Q: The target is nuclear transport factor 2 from Oligohymenophorea: MNPAQTIAQQFLQQYYQTLMTNKMGLIQFYTDASHMTYGGQQHDGLKQINEKLESLAFQKIVYKIDDMDVQPGALENSLFIFVTGQLQMDDAETYKFSQSFQILPNGQGGLYVHNDIFRLVY

The starting minibinder is: GPLTQKQFNALQKRTLKKLKAIGKKVKSSLSEEAFRKFKFRVKKAFEAYAKKYGLKISSRFVARVLMD

The predicted pose of the binder on its target:
């Protein structure tokens, strides 16, 4: 596994673990420069992203990653990540999803989500 | 008597439209937390009705109520 794939795998593990255990804690992955498209609706910056996360009405969510693709981004030390997988909200049926991330350096030795596109696949 | 499947499907579609309209107002007047809890109760009510009368609930409806 190349270094970009290792970094992406660690990011995805942290991201989805946080989603499953502390949904509102996801805000720590974003900044005011971040863009989130969720089911075709745009949420830009921390205020709108926080409002979107709060609006998610499930009590429990379980995620499973099926496939992950990683490319170096156009910017130095950036990564483009594409995920397909499955999720289950509460005791509802299992849904397929796709999600894309671009992660960038945050200037302090870490990374942040600059772009996030999420869709359920029916 | 209970709703037919066609009537229940139509109610699901109308409910999503109303929830979308309420959601726009919530961002300007009501707390997101209260609306989130309301959407969860709506989901539970539709699931209970469908179970009681042997109706099929749309997977898209459930997903949209929870995530939109």
């Amino acid at each position: 596994m190349n270094p970009a794939q290792t970094i992406a795998q660690q990011f995805l593990q942290q991201y989805y673990q946080t989603l499953m255990t502390n949904k509102m804690g996801l805000i720590q992955f974003y900044t005011d420069a971040s863009h989130m498209t969720y089911g075709g609706q745009q949420h830009d910056g921390l205020k709108q992203i926080n409002e979107k996360l709060e609006s998610l009405a499930f009590q429990k969510i379980v995620y499973k990653i099926d496939d992950m693709d990683v490319q170096p981004g156009a910017l130095e030390n950036s990564l483009f990540i594409f995920v397909t997988g499955q999720l289950q909200m509460d005791d509802a049926e299992t849904y397929k999803f796709s999600q894309s991330f671009q992660i960038l350096p945050n200037g302090q030795g870490g990374l942040y989500v600059h772009n996030d596109i999420f869709r359920l696949v029916y | 008597g209970p709703l037919t499947q066609k009537q229940f499907n139509a109610l699901q579609k109308r409910t999503l439209k109303k929830l979308k309209a309420i959601g726009k107002k919530v961002k300007s007047s009501l707390s997101e937390e209260a609306f989130r809890k309301f959407k969860f109760r709506v989901k539970k009510a539709f699931e209970a009705y469908a179970k009681k009368y042997g109706l099929k609930i749309s997977s898209r409806f459930v997903a949209r109520v929870l995530m939109d």

All structures and binding changes here are computed predictions, not laboratory measurements.

Does E33K sacrifice binding strength?

A: No, predicted strength improves. Glu33, in the binder's second helix, sits near the target's Glu54, another negative charge. Lysine packs against Glu54 instead, so relief of repulsion is the likely benefit. This mutant becomes the incumbent, the design that further mutations build on.

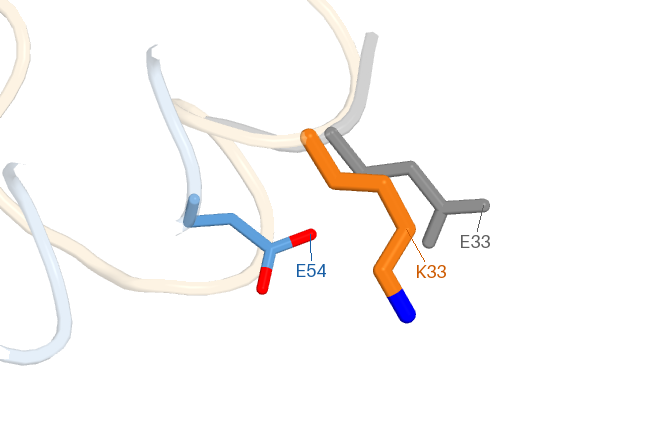
E33K beside target Glu54, with the old side chain gray, the new one orange and the target blue. In every panel, a dashed line is a polar contact in that particular model; only those that persist from model to model count as bonds in the text.

Q: After S59K, how well does this binder bind?

A: Probably better than before, and Lys59 is kept. In the binder's third helix, Ser59 hydrogen-bonds to target Glu93. Lysine trades that for a bond to the backbone of target Thr94, perhaps thanks to its reach, while preserving the packing against Glu93 and Tyr95.

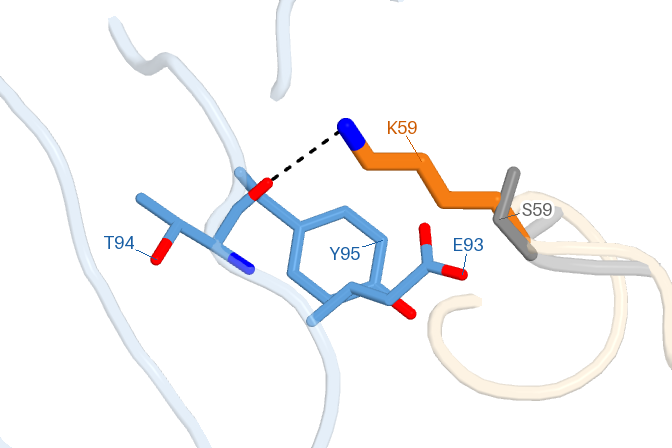
S59K with target Glu93, Thr94 and Tyr95.

Q: Should I expect E32D/K33Q to leave binding intact, or change it?

A: Expect a change for the worse. In the second helix, the shorter Asp32 only grazes target Glu51, where Glu32 rests against both Glu51 and Glu54. Gln33 finds no steady partner, and binder Arg36 loses a salt bridge to Glu54. Either mutation could be responsible.

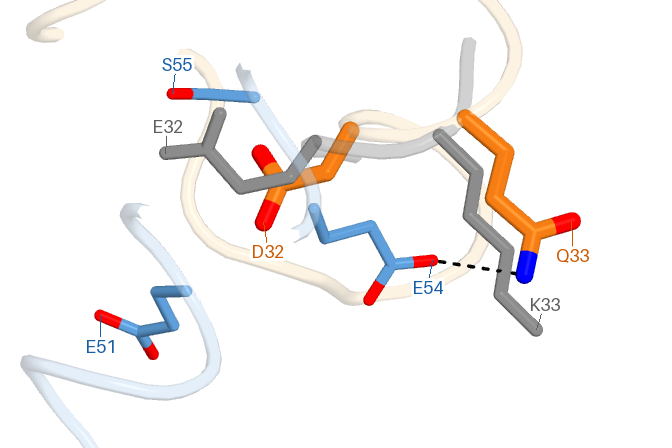
E32D/K33Q with target Glu51, Glu54 and Ser55.

Q: I'm curious whether M67Y leaves the target bound more firmly than the incumbent does.

A: No, far less firmly, the prediction says. Met67, in the third helix, nestles against target Tyr38, Met89, Phe118 and Leu120. The tyrosine mutant cannot be placed reliably. A rigid ring with a polar tip may suit this hydrophobic patch less well than flexible methionine.

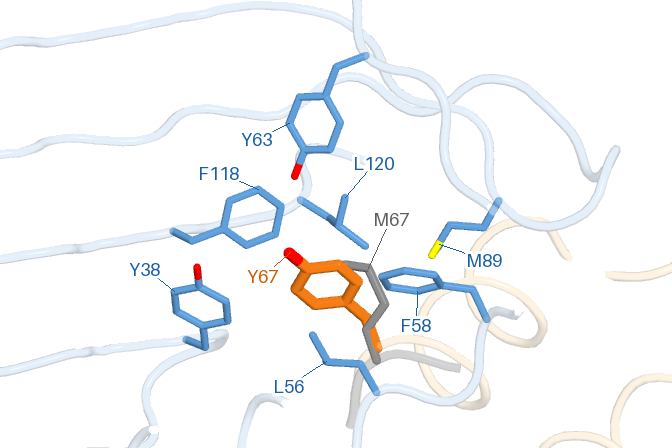
M67Y among target Tyr38, Met89, Phe118 and Leu120.

Q: Imagine a version that differs from the incumbent only by K39H/D68S. How would its affinity compare?

A: Its predicted affinity is far lower. Lys39, in the second helix, hydrogen-bonds to the backbone of target Ser55, while the binder's terminal Asp68 only brushes the target. Histidine may be too short for that bond, but the mutant's pose is uncertain and the two effects cannot be separated.

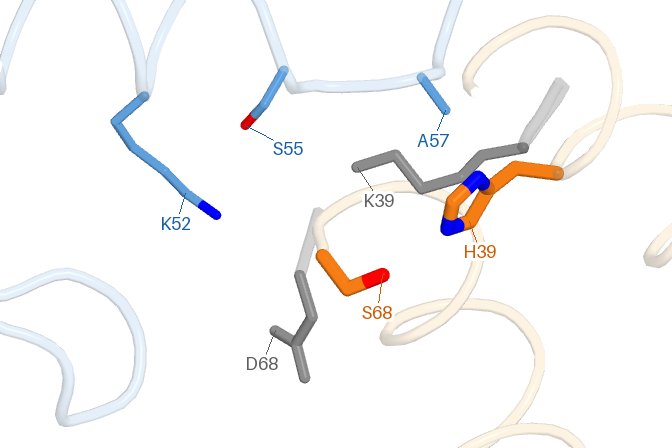
K39H/D68S with target Lys52, Ser55 and Ala57.

Q: Does A63Y sacrifice binding strength?

A: Yes, predicted strength falls. Ala63, in the third helix, lies against target Tyr95 and Tyr122. Tyrosine keeps Tyr95 but swaps Tyr122 for Leu120, and binder Met67 shifts from Leu120 to target Leu56. The ring may disturb neighboring packing, even though binder Arg60 gains a hydrogen bond to Tyr122.

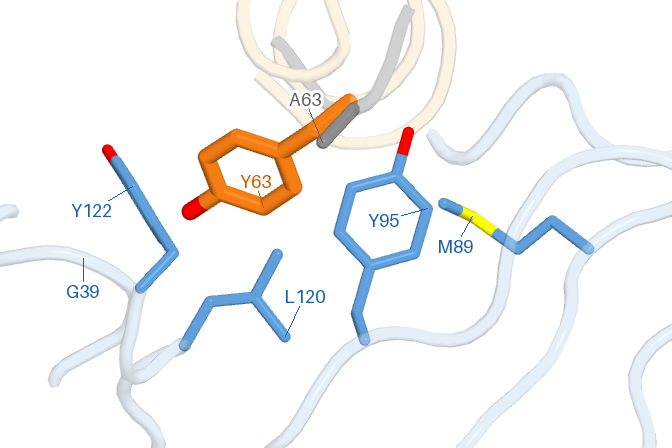
A63Y with target Tyr95, Leu120 and Tyr122.

Q: How well does the binder hold on after D68L?

A: Probably less well than before. Both terminal residues merely skim target Lys52 and Ser55, so direct contacts explain little. Losing a negative charge near Lys52 may matter, as may binder Glu32 now sitting near the like-charged target Glu51.

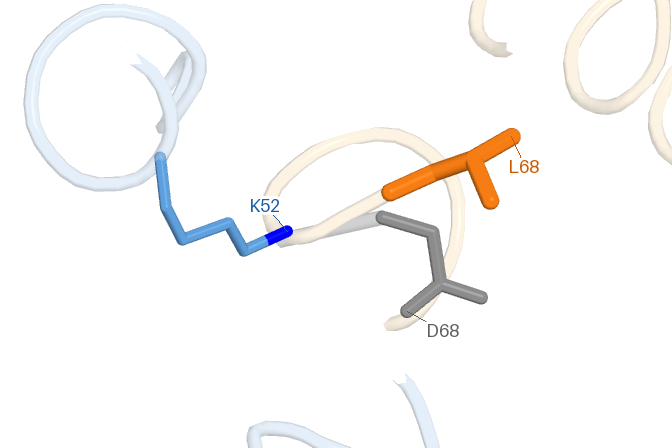
D68L beside target Lys52.

Q: Would R60W/A63M leave binding intact, or change it?

A: It is predicted to change it greatly, for the worse. In the incumbent's third helix, Arg60 and Ala63 both lean on target Tyr122. The mutant has no trustworthy pose. Crowding there is plausible, but this pair alone cannot show which mutation is at fault.

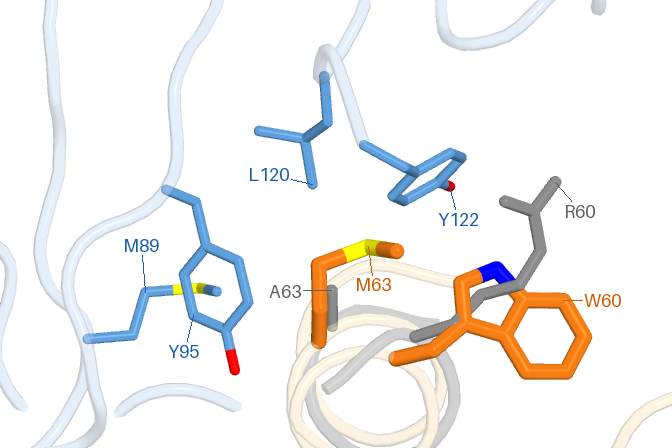
R60W/A63M with target Met89, Tyr95, Leu120 and Tyr122.

Q: I'd appreciate your insight on D68E. Is the target bound more firmly?

A: No, about as firmly in the prediction, so Asp68 stays. Glutamate makes only glancing contact with target Lys52. Set beside the leucine result, this suggests that the binder's last position prefers a negative charge without needing an exact fit.

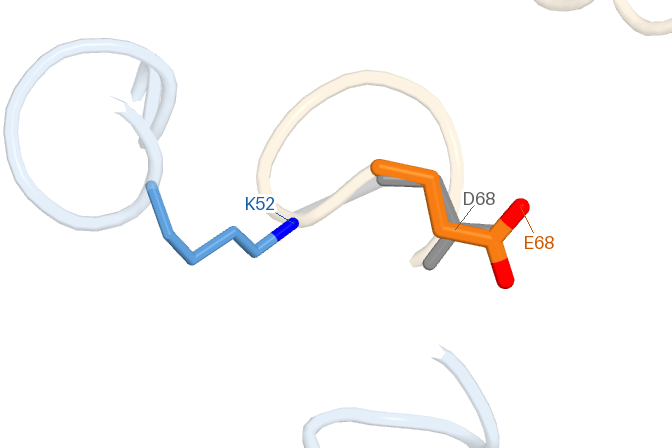
D68E beside target Lys52.

Q: Suppose the only difference from the incumbent is F40S/V62F. How does affinity compare?

A: Computed affinity is lower. Phe40, in the second helix, rests on target Gln59, which little serine hardly reaches. Binder Phe62 settles against target Ala92, where valine makes only faint contact. The loss at 40 may outweigh that gain, though neither mutation appears alone.

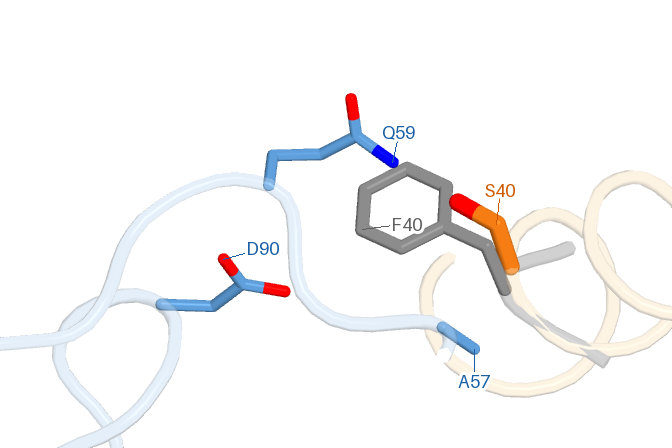
F40S with target Ala57, Gln59 and Asp90.

Q: Does F40A/L66G sacrifice binding strength?

A: Yes, the predicted loss is large, and no dependable pose emerges. Leu66, in the third helix, packs against target Ala57, Phe58 and Met89 and shares a backbone hydrogen bond with Ala57. Glycine removes that side chain and tends to loosen helices, while Ala40 lacks the ring that meets target Gln59. Both could contribute.

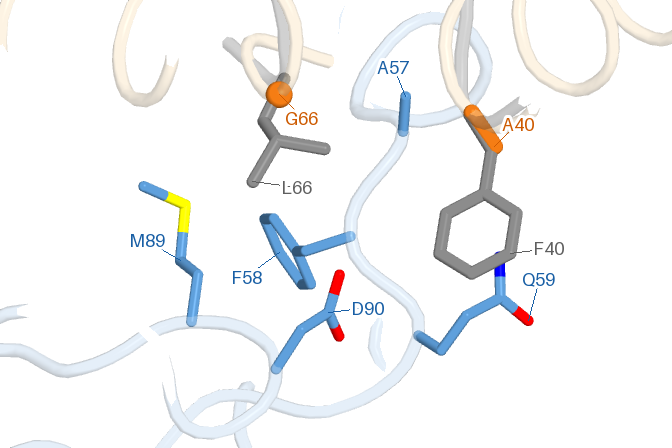
F40A/L66G laid onto the incumbent's pose, with target Ala57, Phe58, Gln59 and Met89.

Q: After A63M alone, how well does this binder bind?

A: Probably far less well, so this mutation is damaging even without R60W. The space beside target Tyr95 and Tyr122 seems to favor small alanine. With the mutant's placement uncertain, contacts cannot explain why methionine fares worse than the larger tyrosine.

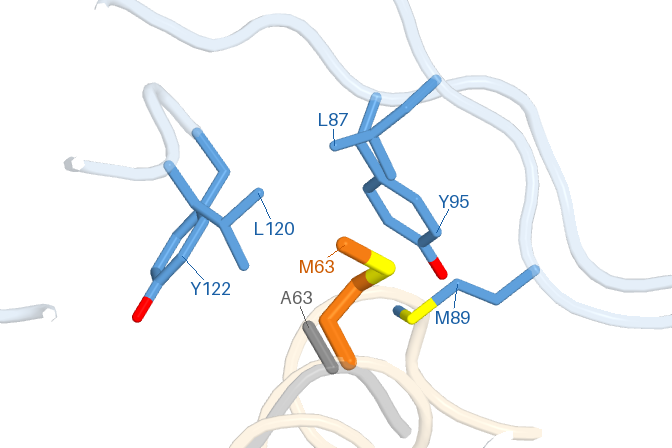
A63M with target Met89, Tyr95, Leu120 and Tyr122.

Q: Should I expect E32R to leave binding intact, or change it?

A: Expect a large change for the better. Binder Glu32 lies against two target acids, Glu51 and Glu54. Arginine keeps that packing and forms salt bridges with both, presumably turning repulsion into attraction. Binder Lys33 loses its packing on Glu54 and Arg36 its salt bridge there, yet this mutant becomes the incumbent.

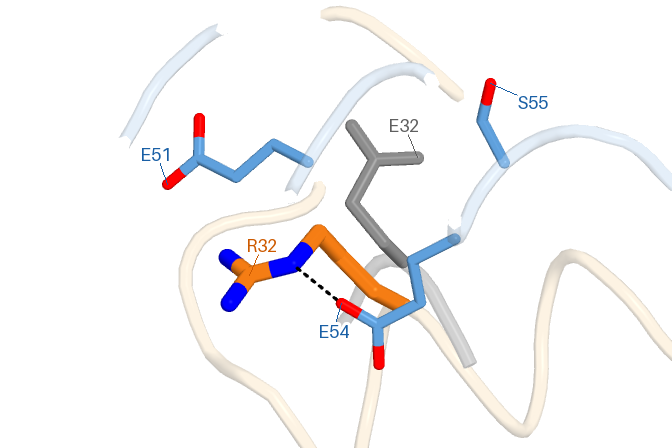
E32R with target Glu51, Glu54 and Ser55.

Q: I wonder whether R36A/F40Y holds the target more firmly than the incumbent does.

A: Yes, more firmly as modelled, and both mutations carry forward. In the second helix, Ala36 keeps only the contact with target Ala57, giving up arginine's hydrogen bond to the Glu54 backbone but escaping the like charge of target Lys23. Tyr40 packs against target Asp90 as well as Gln59. Meanwhile, binder Ser29 gains a hydrogen bond to Glu54, and Lys33 touches it again. The credit cannot be divided.

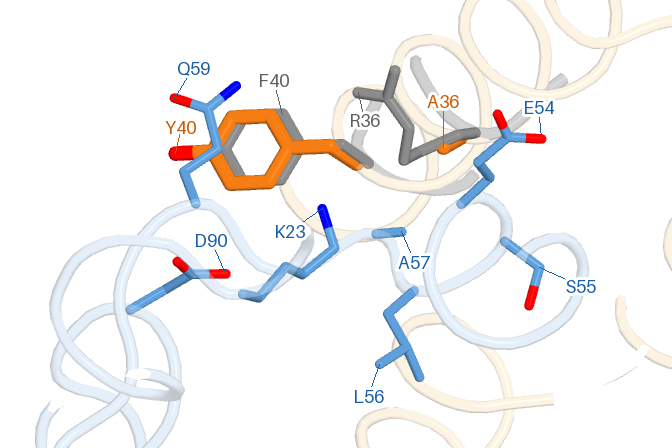
R36A/F40Y with target Lys23, Glu54, Ala57, Gln59 and Asp90.

Q: Picture the incumbent with only A36V added. How would its affinity compare?

A: It is predicted to be lower. Valine reaches target Ser55 as well as Ala57, but binder Lys33 and Tyr40 lose their contacts with target Glu54 and Asp90, respectively. A branched side chain, less suited to helices than alanine, may shift how this helix sits.

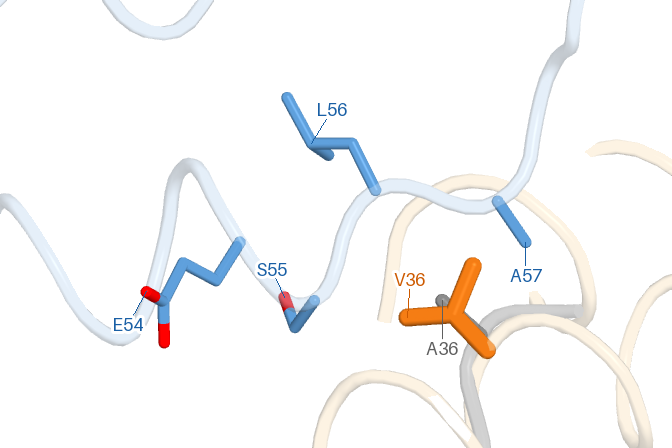
A36V with target Glu54, Ser55, Leu56 and Ala57.

Q: Does K39E/E47D sacrifice binding strength?

A: Yes, a great deal by prediction. Glu39 loses lysine's hydrogen bond to the target's Ser55 backbone, as expected for a carboxylate that cannot donate one. Further along that binder helix, Asp47 loses a faint contact with target Ala92, and Lys43 its salt bridge to target Asp90. Both mutants that replace Lys39 fare badly, but each carries another mutation.

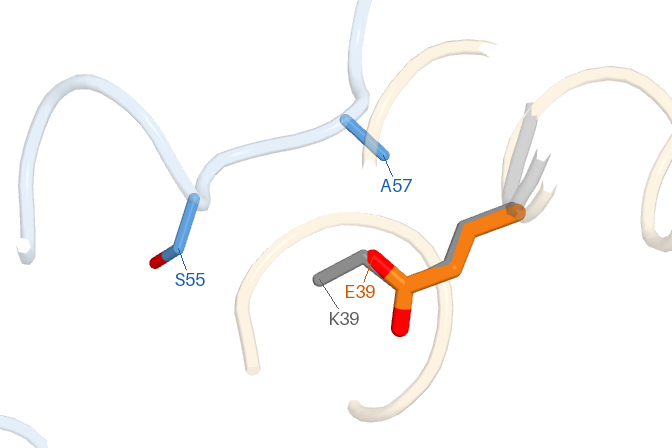
K39E with target Ser55 and Ala57.

Q: After M67F, how well does the binder bind?

A: Probably less well than before. Phenylalanine retains target Met89, Phe118 and Leu120 and adds Leu56 and Phe58, but loses Tyr38. As with tyrosine, a rigid ring seems to fit less comfortably than methionine, even without a hydroxyl.

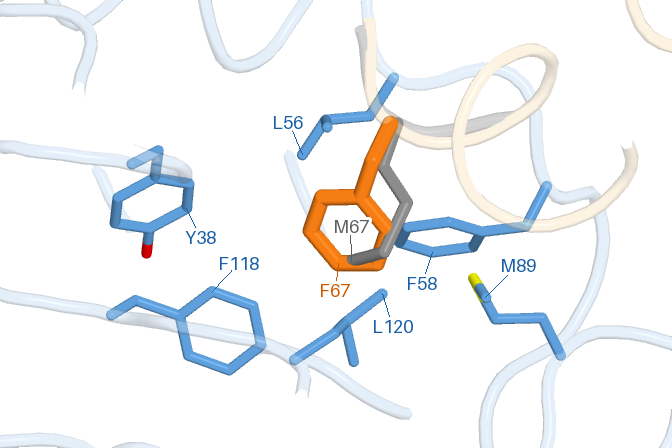
M67F among target Tyr38, Leu56, Phe58, Met89, Phe118 and Leu120.

Q: Will S29K/M67Y leave binding intact, or change it?

A: The predicted change is much for the worse. In the second helix, Lys29 touches target Glu54 without serine's hydrogen bond. Tyr67 picks up target Leu56 but loses Met89 and Leu120, and binder Lys33 and Ala36 lose their packing too. M67Y is the likelier culprit given its earlier showing alone, though S29K may contribute.

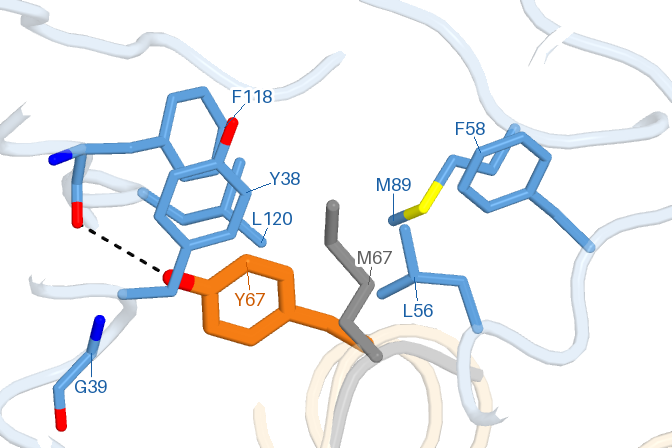
M67Y among target Tyr38, Leu56, Met89, Phe118 and Leu120.

Q: I'm curious whether K43A/E47M leaves the target bound more firmly.

A: Yes, more firmly in the prediction, and both are kept. Along the second helix, Ala43 gives up the salt bridge to target Asp90, while binder Lys44 gains one to target Asp91. Met47 packs against target Ala92, which glutamate only grazes. Together these gains apparently outweigh both the lost bridge and binder Leu66's lost contact with target Phe58.

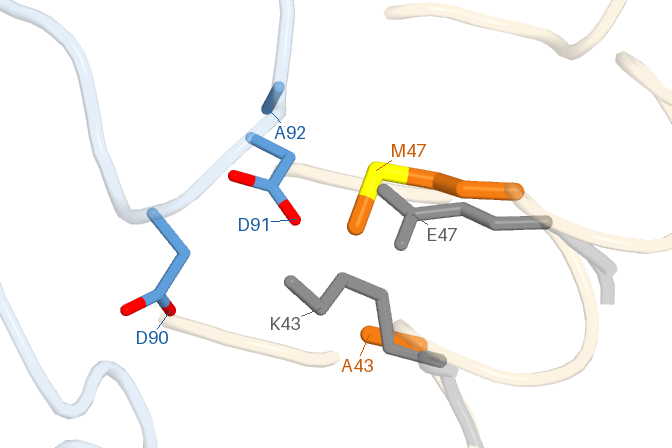
K43A/E47M with target Asp90, Asp91 and Ala92.

Q: Which design comes out best overall?

A: The one combining E32R/K33 with the other retained mutations, in full E32R/E33K/R36A/F40Y/K43A/E47M/S59K. It is predicted to bind far better than the start, with a confidently modelled interface. Its sequence is: GPLTQKQFNALQKRTLKKLKAIGKKVKSSLSRKAFAKFKYRVAKAFMAYAKKYGLKISKRFVARVLMD

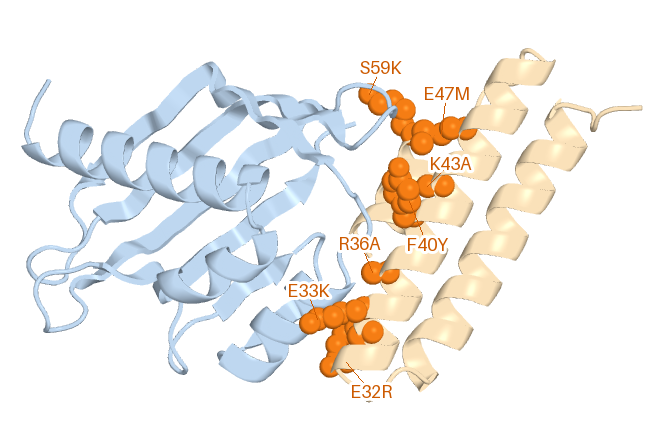
The final complex, with the target pale blue, the binder pale orange and side chains that differ from the start as orange spheres.

Q: What does this target want from a binder?

A: On the binder's second helix, the predictions favor positive charge facing target Glu51 and Glu54, supplied by Arg32 and Lys33. They also favor keeping Lys39 as a hydrogen-bond donor to the target backbone. Small Ala36 with aromatic Tyr40, and Ala43 with hydrophobic Met47, are supported as pairs.

On the third helix, they favor Lys59 reaching the backbone of target Thr94, a small Ala63 against target Tyr95, and hydrophobic Leu66 and flexible Met67 on the patch around target Met89. An acidic residue suits the binder's end.

They argue against acids at binder positions 32 and 33, valine at 36, bulk at 63 and rings at 67, and, less certainly, against stripping the side chains from 40 and 66.